Target, a bacterial ATP-binding protein: MSGRPNPRHNITFCGFHATGKSSTAQVVARRMRRQLADFHDEVERRSRLNLYTIARIGRKPEQEDVETKLLADLSYRRETVVALDCASDNYLEAVESLGEVSYVVMLDPPFDAIWQRLEADRRYAALLSRHGRTGLYGMWKQSSASRQHADLLLTDPRLSILDAARLVLHCFFT

Starting binder, a 64-residue minibinder: SIVEELLKELNASFSPEQVEERERLSKEYGLTEEQKEKTLRFLISYIRENGGKSDKFFSVFVKR

This is the structural model for those sequences.
């Protein structure tokens, strides 16, 4: 009836850094026996760049081309769990575009909780050094526009990765 | 009403502070009445299946 594909064909996870979206997507994909497409990992693989280099020196024009092509590829996938990268220049476009073919889950805890997680995890040291708390807060506010495309919002900062995955699976199958 | 009954059951599972925060977030996220009912039904079902006692699930919103 609708000209739009069934949103249950794919699941797309979005949210800011340190929300657990990649880890939650991995658990959900494994439990559903679906393929996982991690946007960050796939961009890195296709562009032969690593996350540390991108976070330290910023993005290059060639990375934007890879991201655009990846987004196009993902929009044709089925039975796939996608984890988006909020650092992508195409992030908001990706959430909107993939929302047409995905059930969209946003992990959206309060910024104070995100900040605590960023401080506690050495993987984010370069990100913290480059932007500071004020810069990351501004980035977080900009990324929150993806909220309008979410079908399921998980906002409690106390949810574990497994709790979040269980909620997603329960909602998806009921 | 069904919505009022669902709210009573859910509120009994959470502290007054959690109920207030959930209502604030529901308004912030612009949930329609249909989405509010769907969210409440999901939460009640989920809490019942998981022992009826986890207060950490109060902040989940189902829009579709």
């Amino acid at each position: 009836m609708s000209g739009r594909p069934n949103p249950r064909h794919n699941i797309t996870f979005c949210g800011f850094h340190a929300t657990g979206k990649s880890s939650t997507a991995q658990v959900v994909a494994r439990r559903m026996r679906r393929q996982l497409a991690d946007f960050h990992d796939e961009v890195e693989r296709r562009s032969r760049l690593n996350l540390y280099t991108i976070a330290r020196i910023g993005r290059k024009p060639e990375q934007e081309d890879v991201e655009t092509k990846l987004l196009a590829d993902l929009s044709y996938r089925r039975e796939t769990v996608v984890a988006l990268d909020c650092a992508s220049d195409n992030y908001l476009e990706a959430v909107e575009s993939l929302g047409e073919v995905s059930y969209v889950v946003m992990l959206d805890p309060p910024f104070d909780a995100i900040w605590q997680r960023l401080e506690a995890d050495r993987r984010y040291a370069a990100l913290l050094s480059r932007h500071g708390r004020t810069g990351l807060y501004g980035m977080w506010k900009q990324s929150s526009a993806s909220r309008q495309h979410a079908d399921l919002l998980l906002t409690d900062p106390r949810l574990s990765i497994l709790d979040a995955a269980r909620l997603v699976l329960h909602c998806f199958f009921t | 009403s069904i919505v009022e009954e669902l709210l009573k059951e859910l509120n009994a599972s959470f502290s007054p502070e959690q109920v207030e925060e959930r209502e604030r977030l529901s308004k912030e996220y612009g949930l329609t009445e249909e989405q509010k009912e769907k969210t409440l039904r999901f939460l009640i079902s989920y809490i019942r299946e998981n022992g009826g006692k986890s207060d950490k699930f109060f902040s989940v919103f189902v829009k579709r």

The site combined a target strand, L152 to L154, its flanking loops and a helix bearing D163, L167, H170 and C171. The binder paired its short strand with the target's and set F42 and Y46 against the helix. All structures and binding outcomes here were computed, not measured. Each design was made from the best so far, called the reference.

With K56→D/V60→W, predicted binding fell sharply, and no reliable pose emerged. Binder loop residue K56 had formed a salt bridge with target D163, and strand residue V60 had rested on target L154. Charge repulsion or crowding could have been responsible.

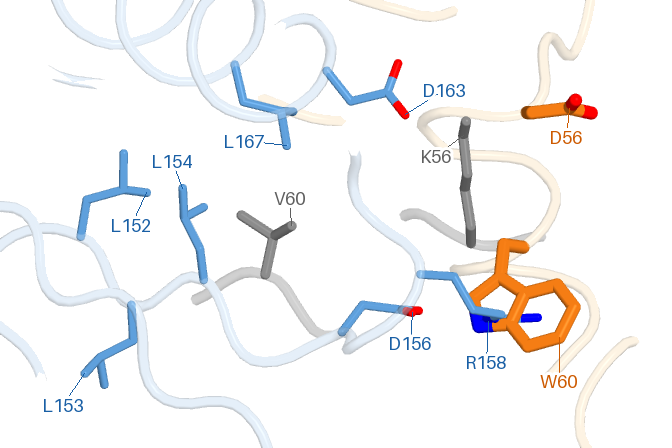
K56→D/V60→W overlaid on the earlier pose near target L154 and D163, with old side chains gray, new ones orange and target residues blue. Here and below, any dashes link polar atoms that lie close in one sampled model; only those that persist from model to model count as bonds in the text.

Y29→R/F61→W rendered the binder far less sticky in the prediction, its placement uncertain. Y29, on the second helix, had hydrogen-bonded to target D108 and shared target L153 and T155 with strand residue F61. Arginine may have been unwelcome beside target R147.

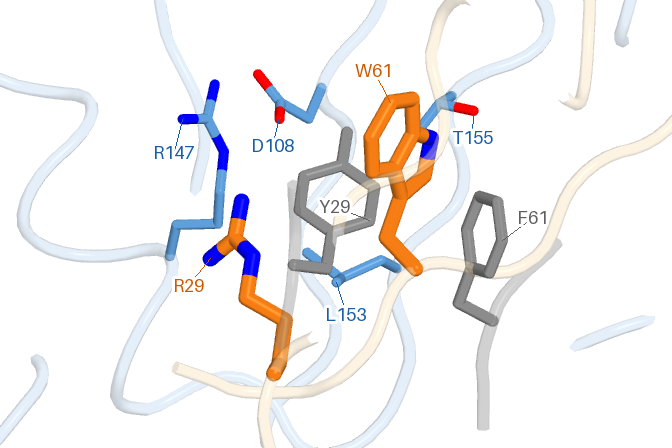
Y29→R/F61→W overlaid on the earlier pose near target D108, R147, L153 and T155.

Predicted binding by the Q18→N/F57→D variant trailed the reference badly, without a dependable pose. Helix residue Q18 had only grazed target R158, and loop residue F57 target D156. Such light contacts explained little, though aspartate may have suited these acidic surroundings poorly.

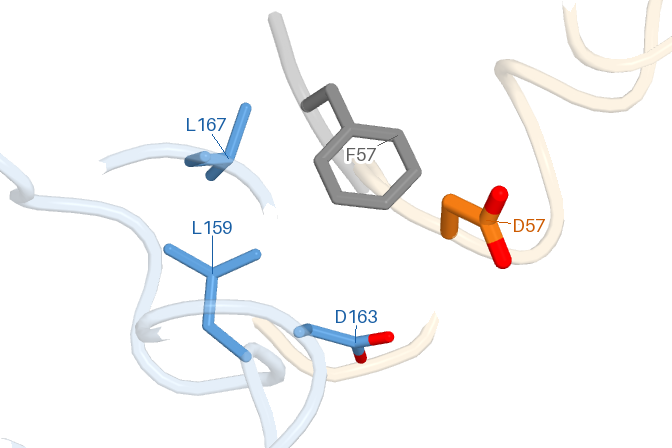
F57→D overlaid on the earlier pose near target L159, D163 and L167.

Carrying K63→P/R64→K, the binder was predicted to bind worse. Both tail residues had made backbone hydrogen bonds with target D151. Proline, lacking an amide hydrogen, lay against target L153 instead. Lysine reached the backbone of target H149 but lost arginine's salt bridge to D151 and bond to target Y103.

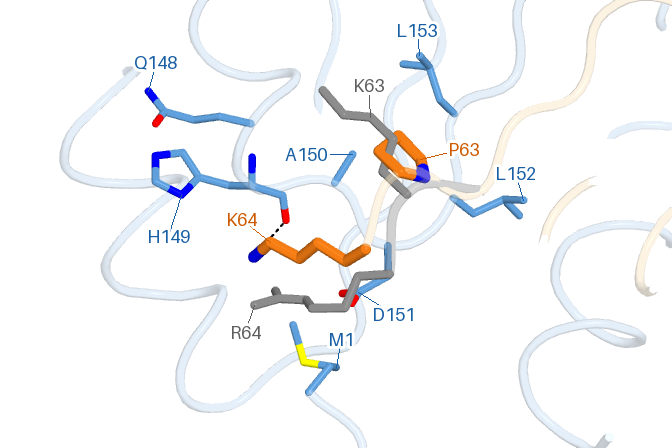
K63→P/R64→K near target H149, D151 and L153, with the old binder overlaid on the new pose.

Against the reference, K38→R/F57→Y raised predicted affinity, and both swaps were kept. Position 38, on the third helix, made no lasting target contact with either residue. Y57 gained a backbone hydrogen bond to target R158, so the loop may have settled better, though neither swap was tested alone.

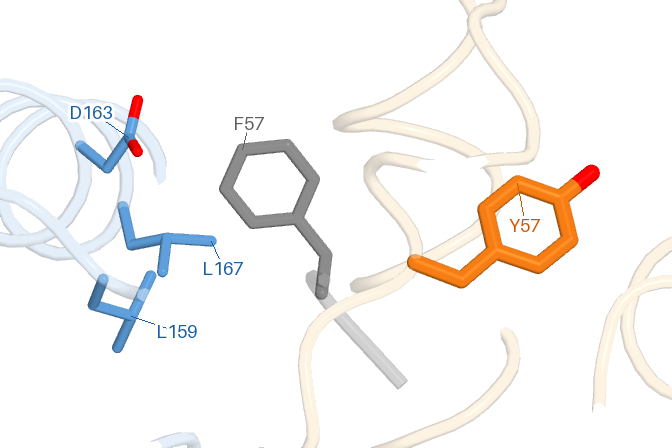
F57→Y near target L159, D163 and L167.

With E49→K/R64→Y, the modelled binder engaged the target much less readily. On the third helix, lysine still touched target H170 but lost glutamate's hydrogen bond. Tyrosine lay against target Y103 and D151 without arginine's hydrogen bonds or salt bridge, suggesting that packing could not replace polar pairing.

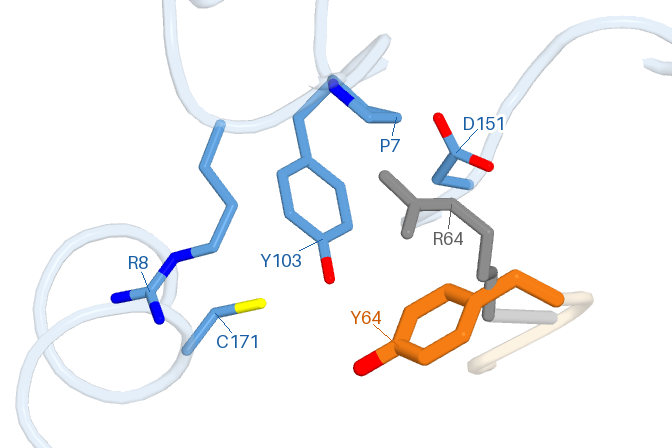
R64→Y near target R8, Y103 and D151.

S59→K/R64→Q made the binder far less sticky by prediction and left no trustworthy pose. S59, just before the strand, had hydrogen-bonded to target T155 and D156. A long lysine may have fitted poorly there, while neutral glutamine could not form the salt bridge with target D151.

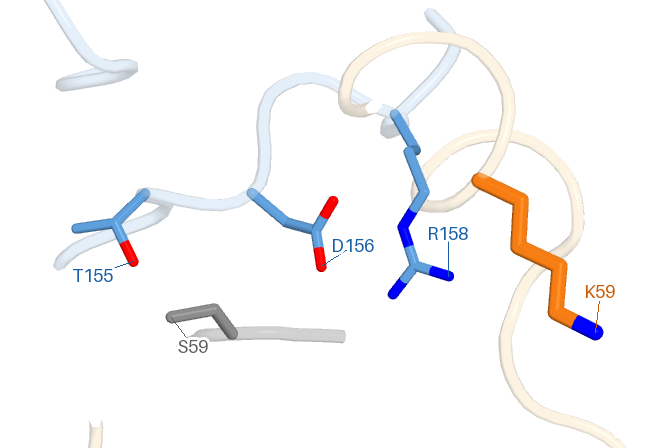
S59→K overlaid on the earlier pose near target T155, D156 and R158.

Computed binding by the Y46→H/R64→E variant fell well short of the reference. Y46 had covered target R166, L167 and H170, whereas histidine merely brushed L167. Glutamate put a negative charge beside target D151, probably turning attraction into repulsion.

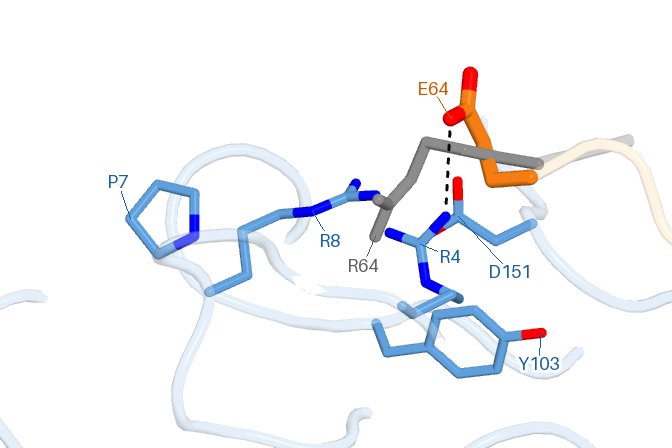
R64→E near target R8, Y103 and D151.

Bearing Y29→R/F58→Y, the binder was expected to bind far worse, and its pose was unresolved. Arginine again replaced the ring lying on target R147, L153 and T155, while loop residue F58, which had touched target L159 and D163, gained a hydroxyl. The repeat cast suspicion on Y29→R without isolating it.

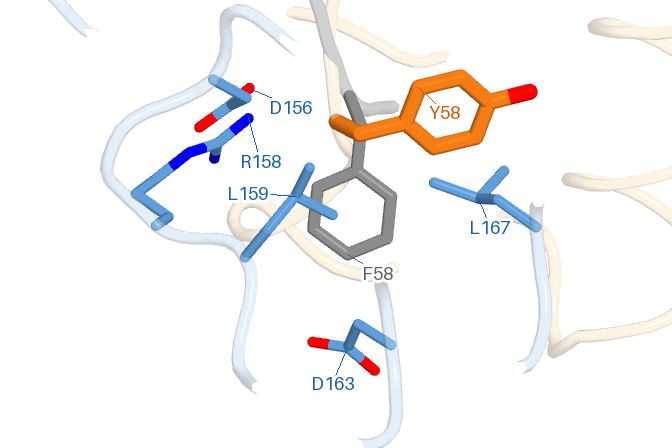
F58→Y overlaid on the earlier pose near target D156, L159 and D163.

Relative to the reference, Y46→F/S59→G increased predicted affinity, and both were carried forward. F46 retained tyrosine's contacts with the target helix, so the hydroxyl appeared dispensable. G59 kept backbone bonds to target T155 but gave up serine's other contacts. Binder K56 gained target L159 and binder V60 gained target L167, perhaps because glycine let the loop reseat.

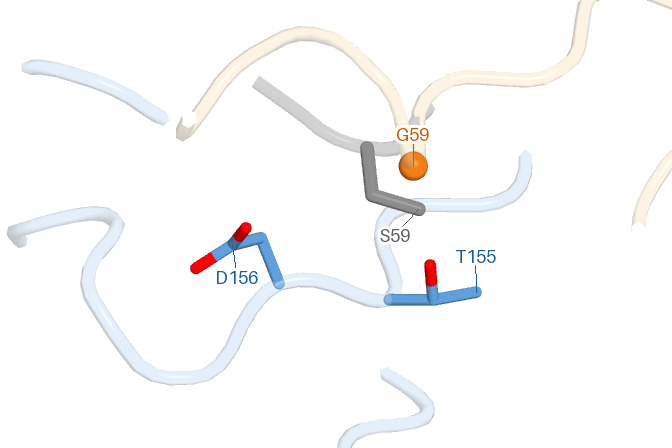
S59→G near target T155 and D156.

With T39→S/L40→A, the binder was predicted to bind more readily, and this became the reference. Neither third-helix position touched the target steadily before or after. Binder K56 even lost target L159, and binder F61 lost target T155, so the contacts did not explain the gain.

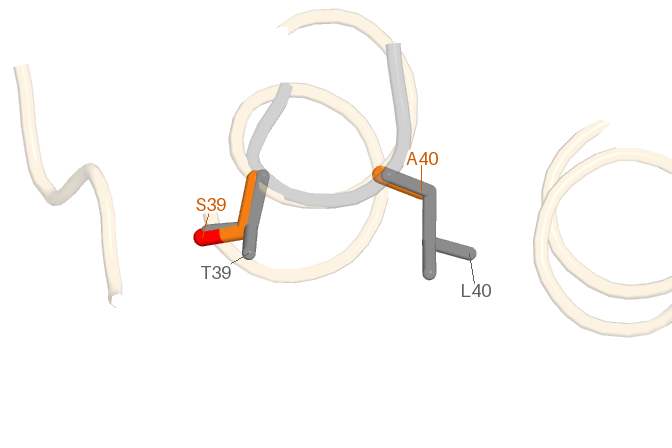
T39→S/L40→A, with no target residue near enough to draw.

D55→A/F61→W left the modelled binder less sticky. In the loop, alanine kept the backbone bond to target R158 but lost the salt bridge. Tryptophan preserved strand pairing and added packing on target T155, while binder F46 and E49 each lost a contact with target H170.

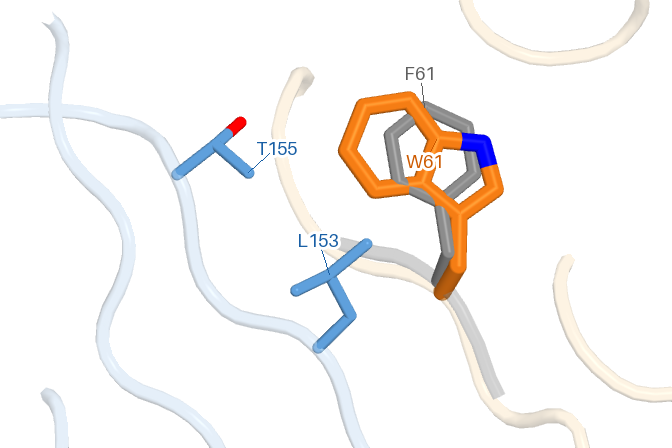
F61→W near target L153 and T155.

Predicted binding by the D55→P/V62→W variant lagged far behind the reference. Proline also forfeited the salt bridge to target R158. On the strand, tryptophan pressed on target Y103, D151, L152 and C171, where valine had hardly reached. Its bulk may have displaced the tail, since binder R64 lost its bond to Y103.

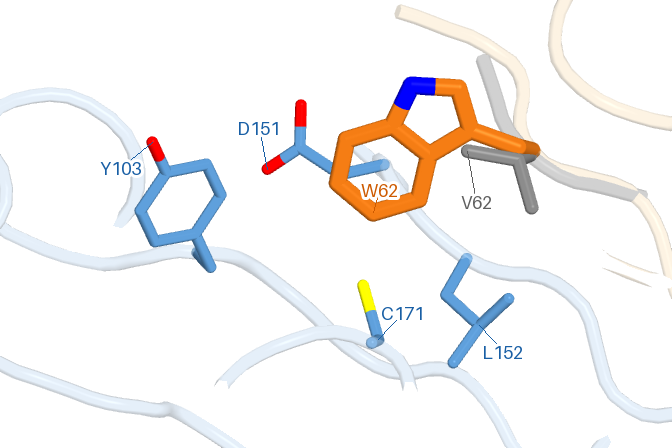
V62→W near target Y103, D151, L152 and C171.

Carrying K56→W/R64→N, the binder bound worse in the prediction. Tryptophan spread over target D156, L159, D163 and L167, apparently at the expense of binder Y57, which lost both leucines. Asparagine held target D151 only through the backbone. Both original salt bridges were gone, although binder E28 regained one with target R147.

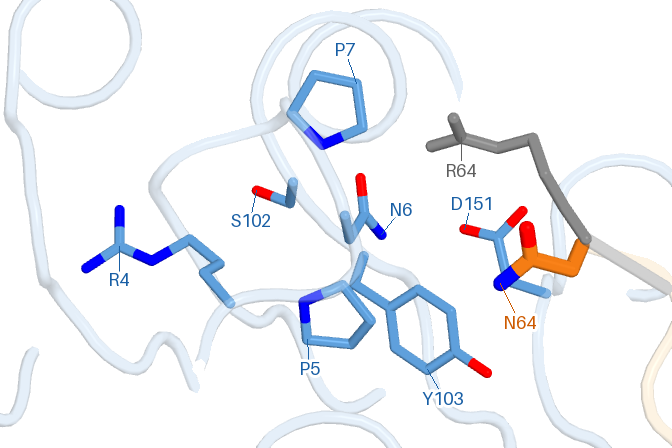
R64→N near target P7, Y103 and D151.

From the reference baseline, S45→T/F61→Y lowered predicted affinity. Tyrosine kept the strand pairing and added target T155. Threonine, on the third helix, lost serine's hydrogen bond to target H170, and binder F46 and E49 also shed contacts there, suggesting a loosened helix.

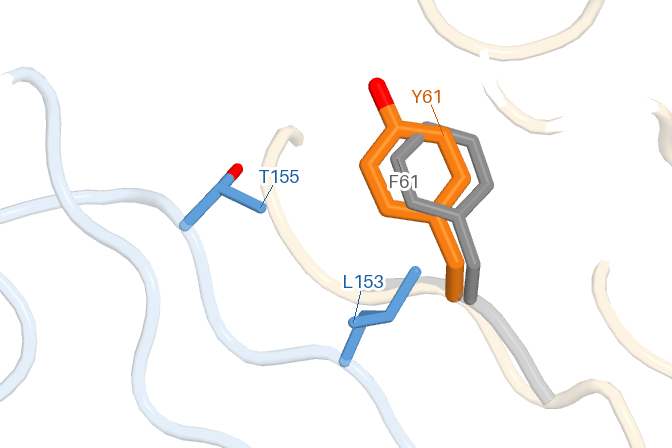
F61→Y near target L153 and T155.

With F42→L/R64→M, the binder was expected to bind less readily. Leucine kept target C171, reached T174 and made a backbone bond to H170, but lost the ring's packing on L167 and H170. Methionine stayed against target D151 with no charge to pair with it.

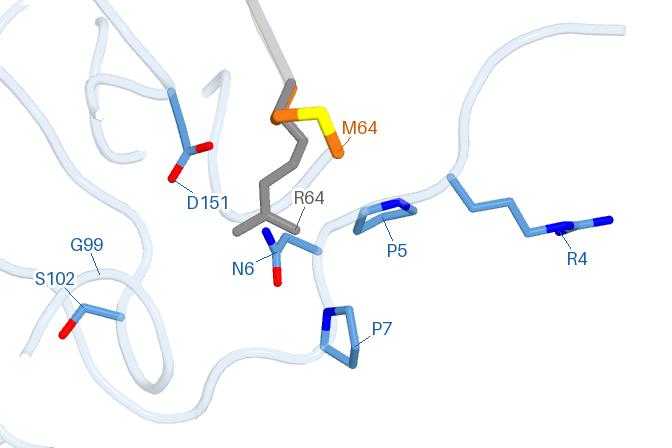
R64→M near target P7, S102 and D151.

F42→R/D55→L reduced the binder's predicted stickiness. Arginine made a backbone bond to target H170 and touched T174, leaving the largely hydrophobic patch that phenylalanine had covered. Leucine lost aspartate's hold on target R158 entirely. Either loss could have mattered.

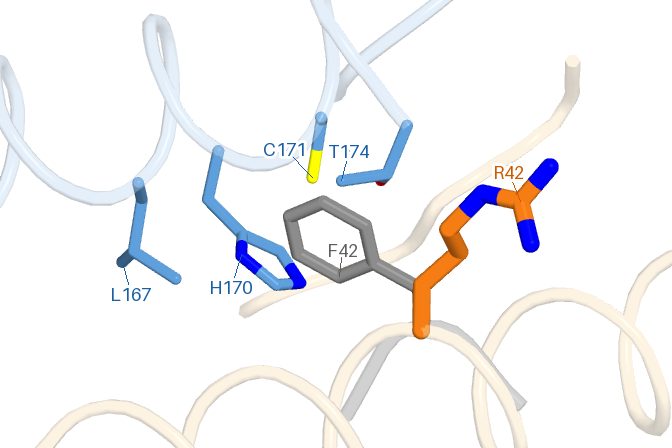
F42→R near target L167, H170, C171 and T174.

Computed binding by the F46→Q/K56→N variant resembled that of the reference, which stayed in place. Glutamine traded ring packing for a hydrogen bond to target H170, and asparagine traded the salt bridge for a hydrogen bond to target D163. Other H170 contacts faded, but binder E28 and Y29 regained bonds to target R147 and D108, possibly compensating.

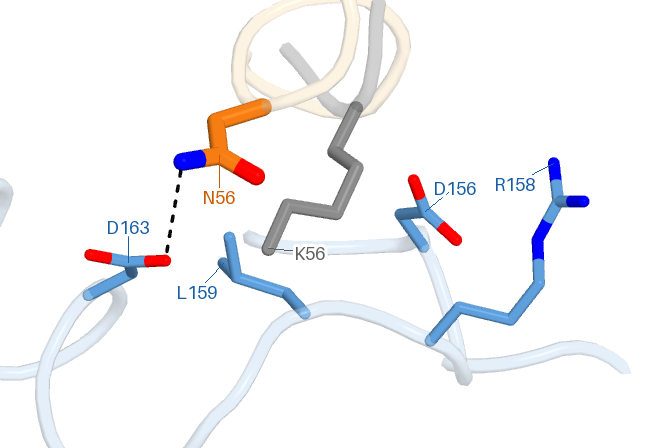
K56→N near target R158, L159 and D163.

The best design carried K38→R/T39→S/L40→A/Y46→F/F57→Y/S59→G. It was predicted to bind far better than the start, with a confidently modelled interface.

Final binder: SIVEELLKELNASFSPEQVEERERLSKEYGLTEEQKERSARFLISFIRENGGKSDKYFGVFVKR

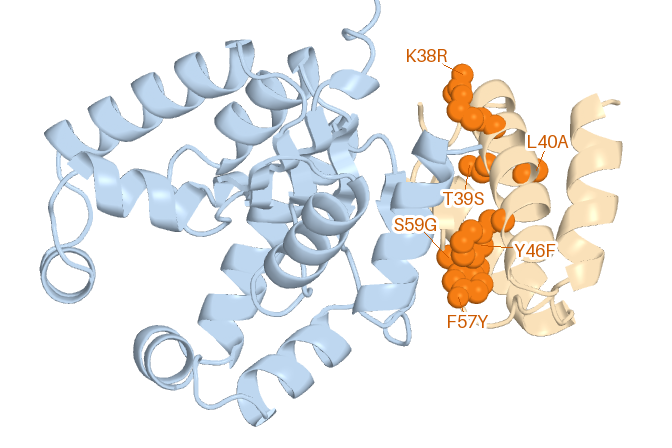
The final complex, target pale blue and binder pale orange, with side chains changed from the start as orange spheres.

The predictions favored a binder that pairs its backbone with target D151, L153 and T155, using G59, V60, F61 and K63. They favored aromatic rings at binder 29, over target R147 and L153, at 42, over target L167 to C171, and at 57, where tyrosine finally packed on target L159 and L167 and hydrogen-bonded to D163. Binder S45, F46 and E49 surrounded target H170. Opposite charges held the edges: binder D55 with target R158, K56 with D163, and R64 with D151. Positions 46 and 56 tolerated glutamine and asparagine together.

Predicted binding dropped whenever a design replaced binder Y29, F42, D55 or R64, enlarged the strand residues 60 to 62, or put an acid near target D151 or D163. Because swaps always came in pairs, these are patterns rather than single-residue verdicts, but extra packing repeatedly failed to make up for lost polar contacts.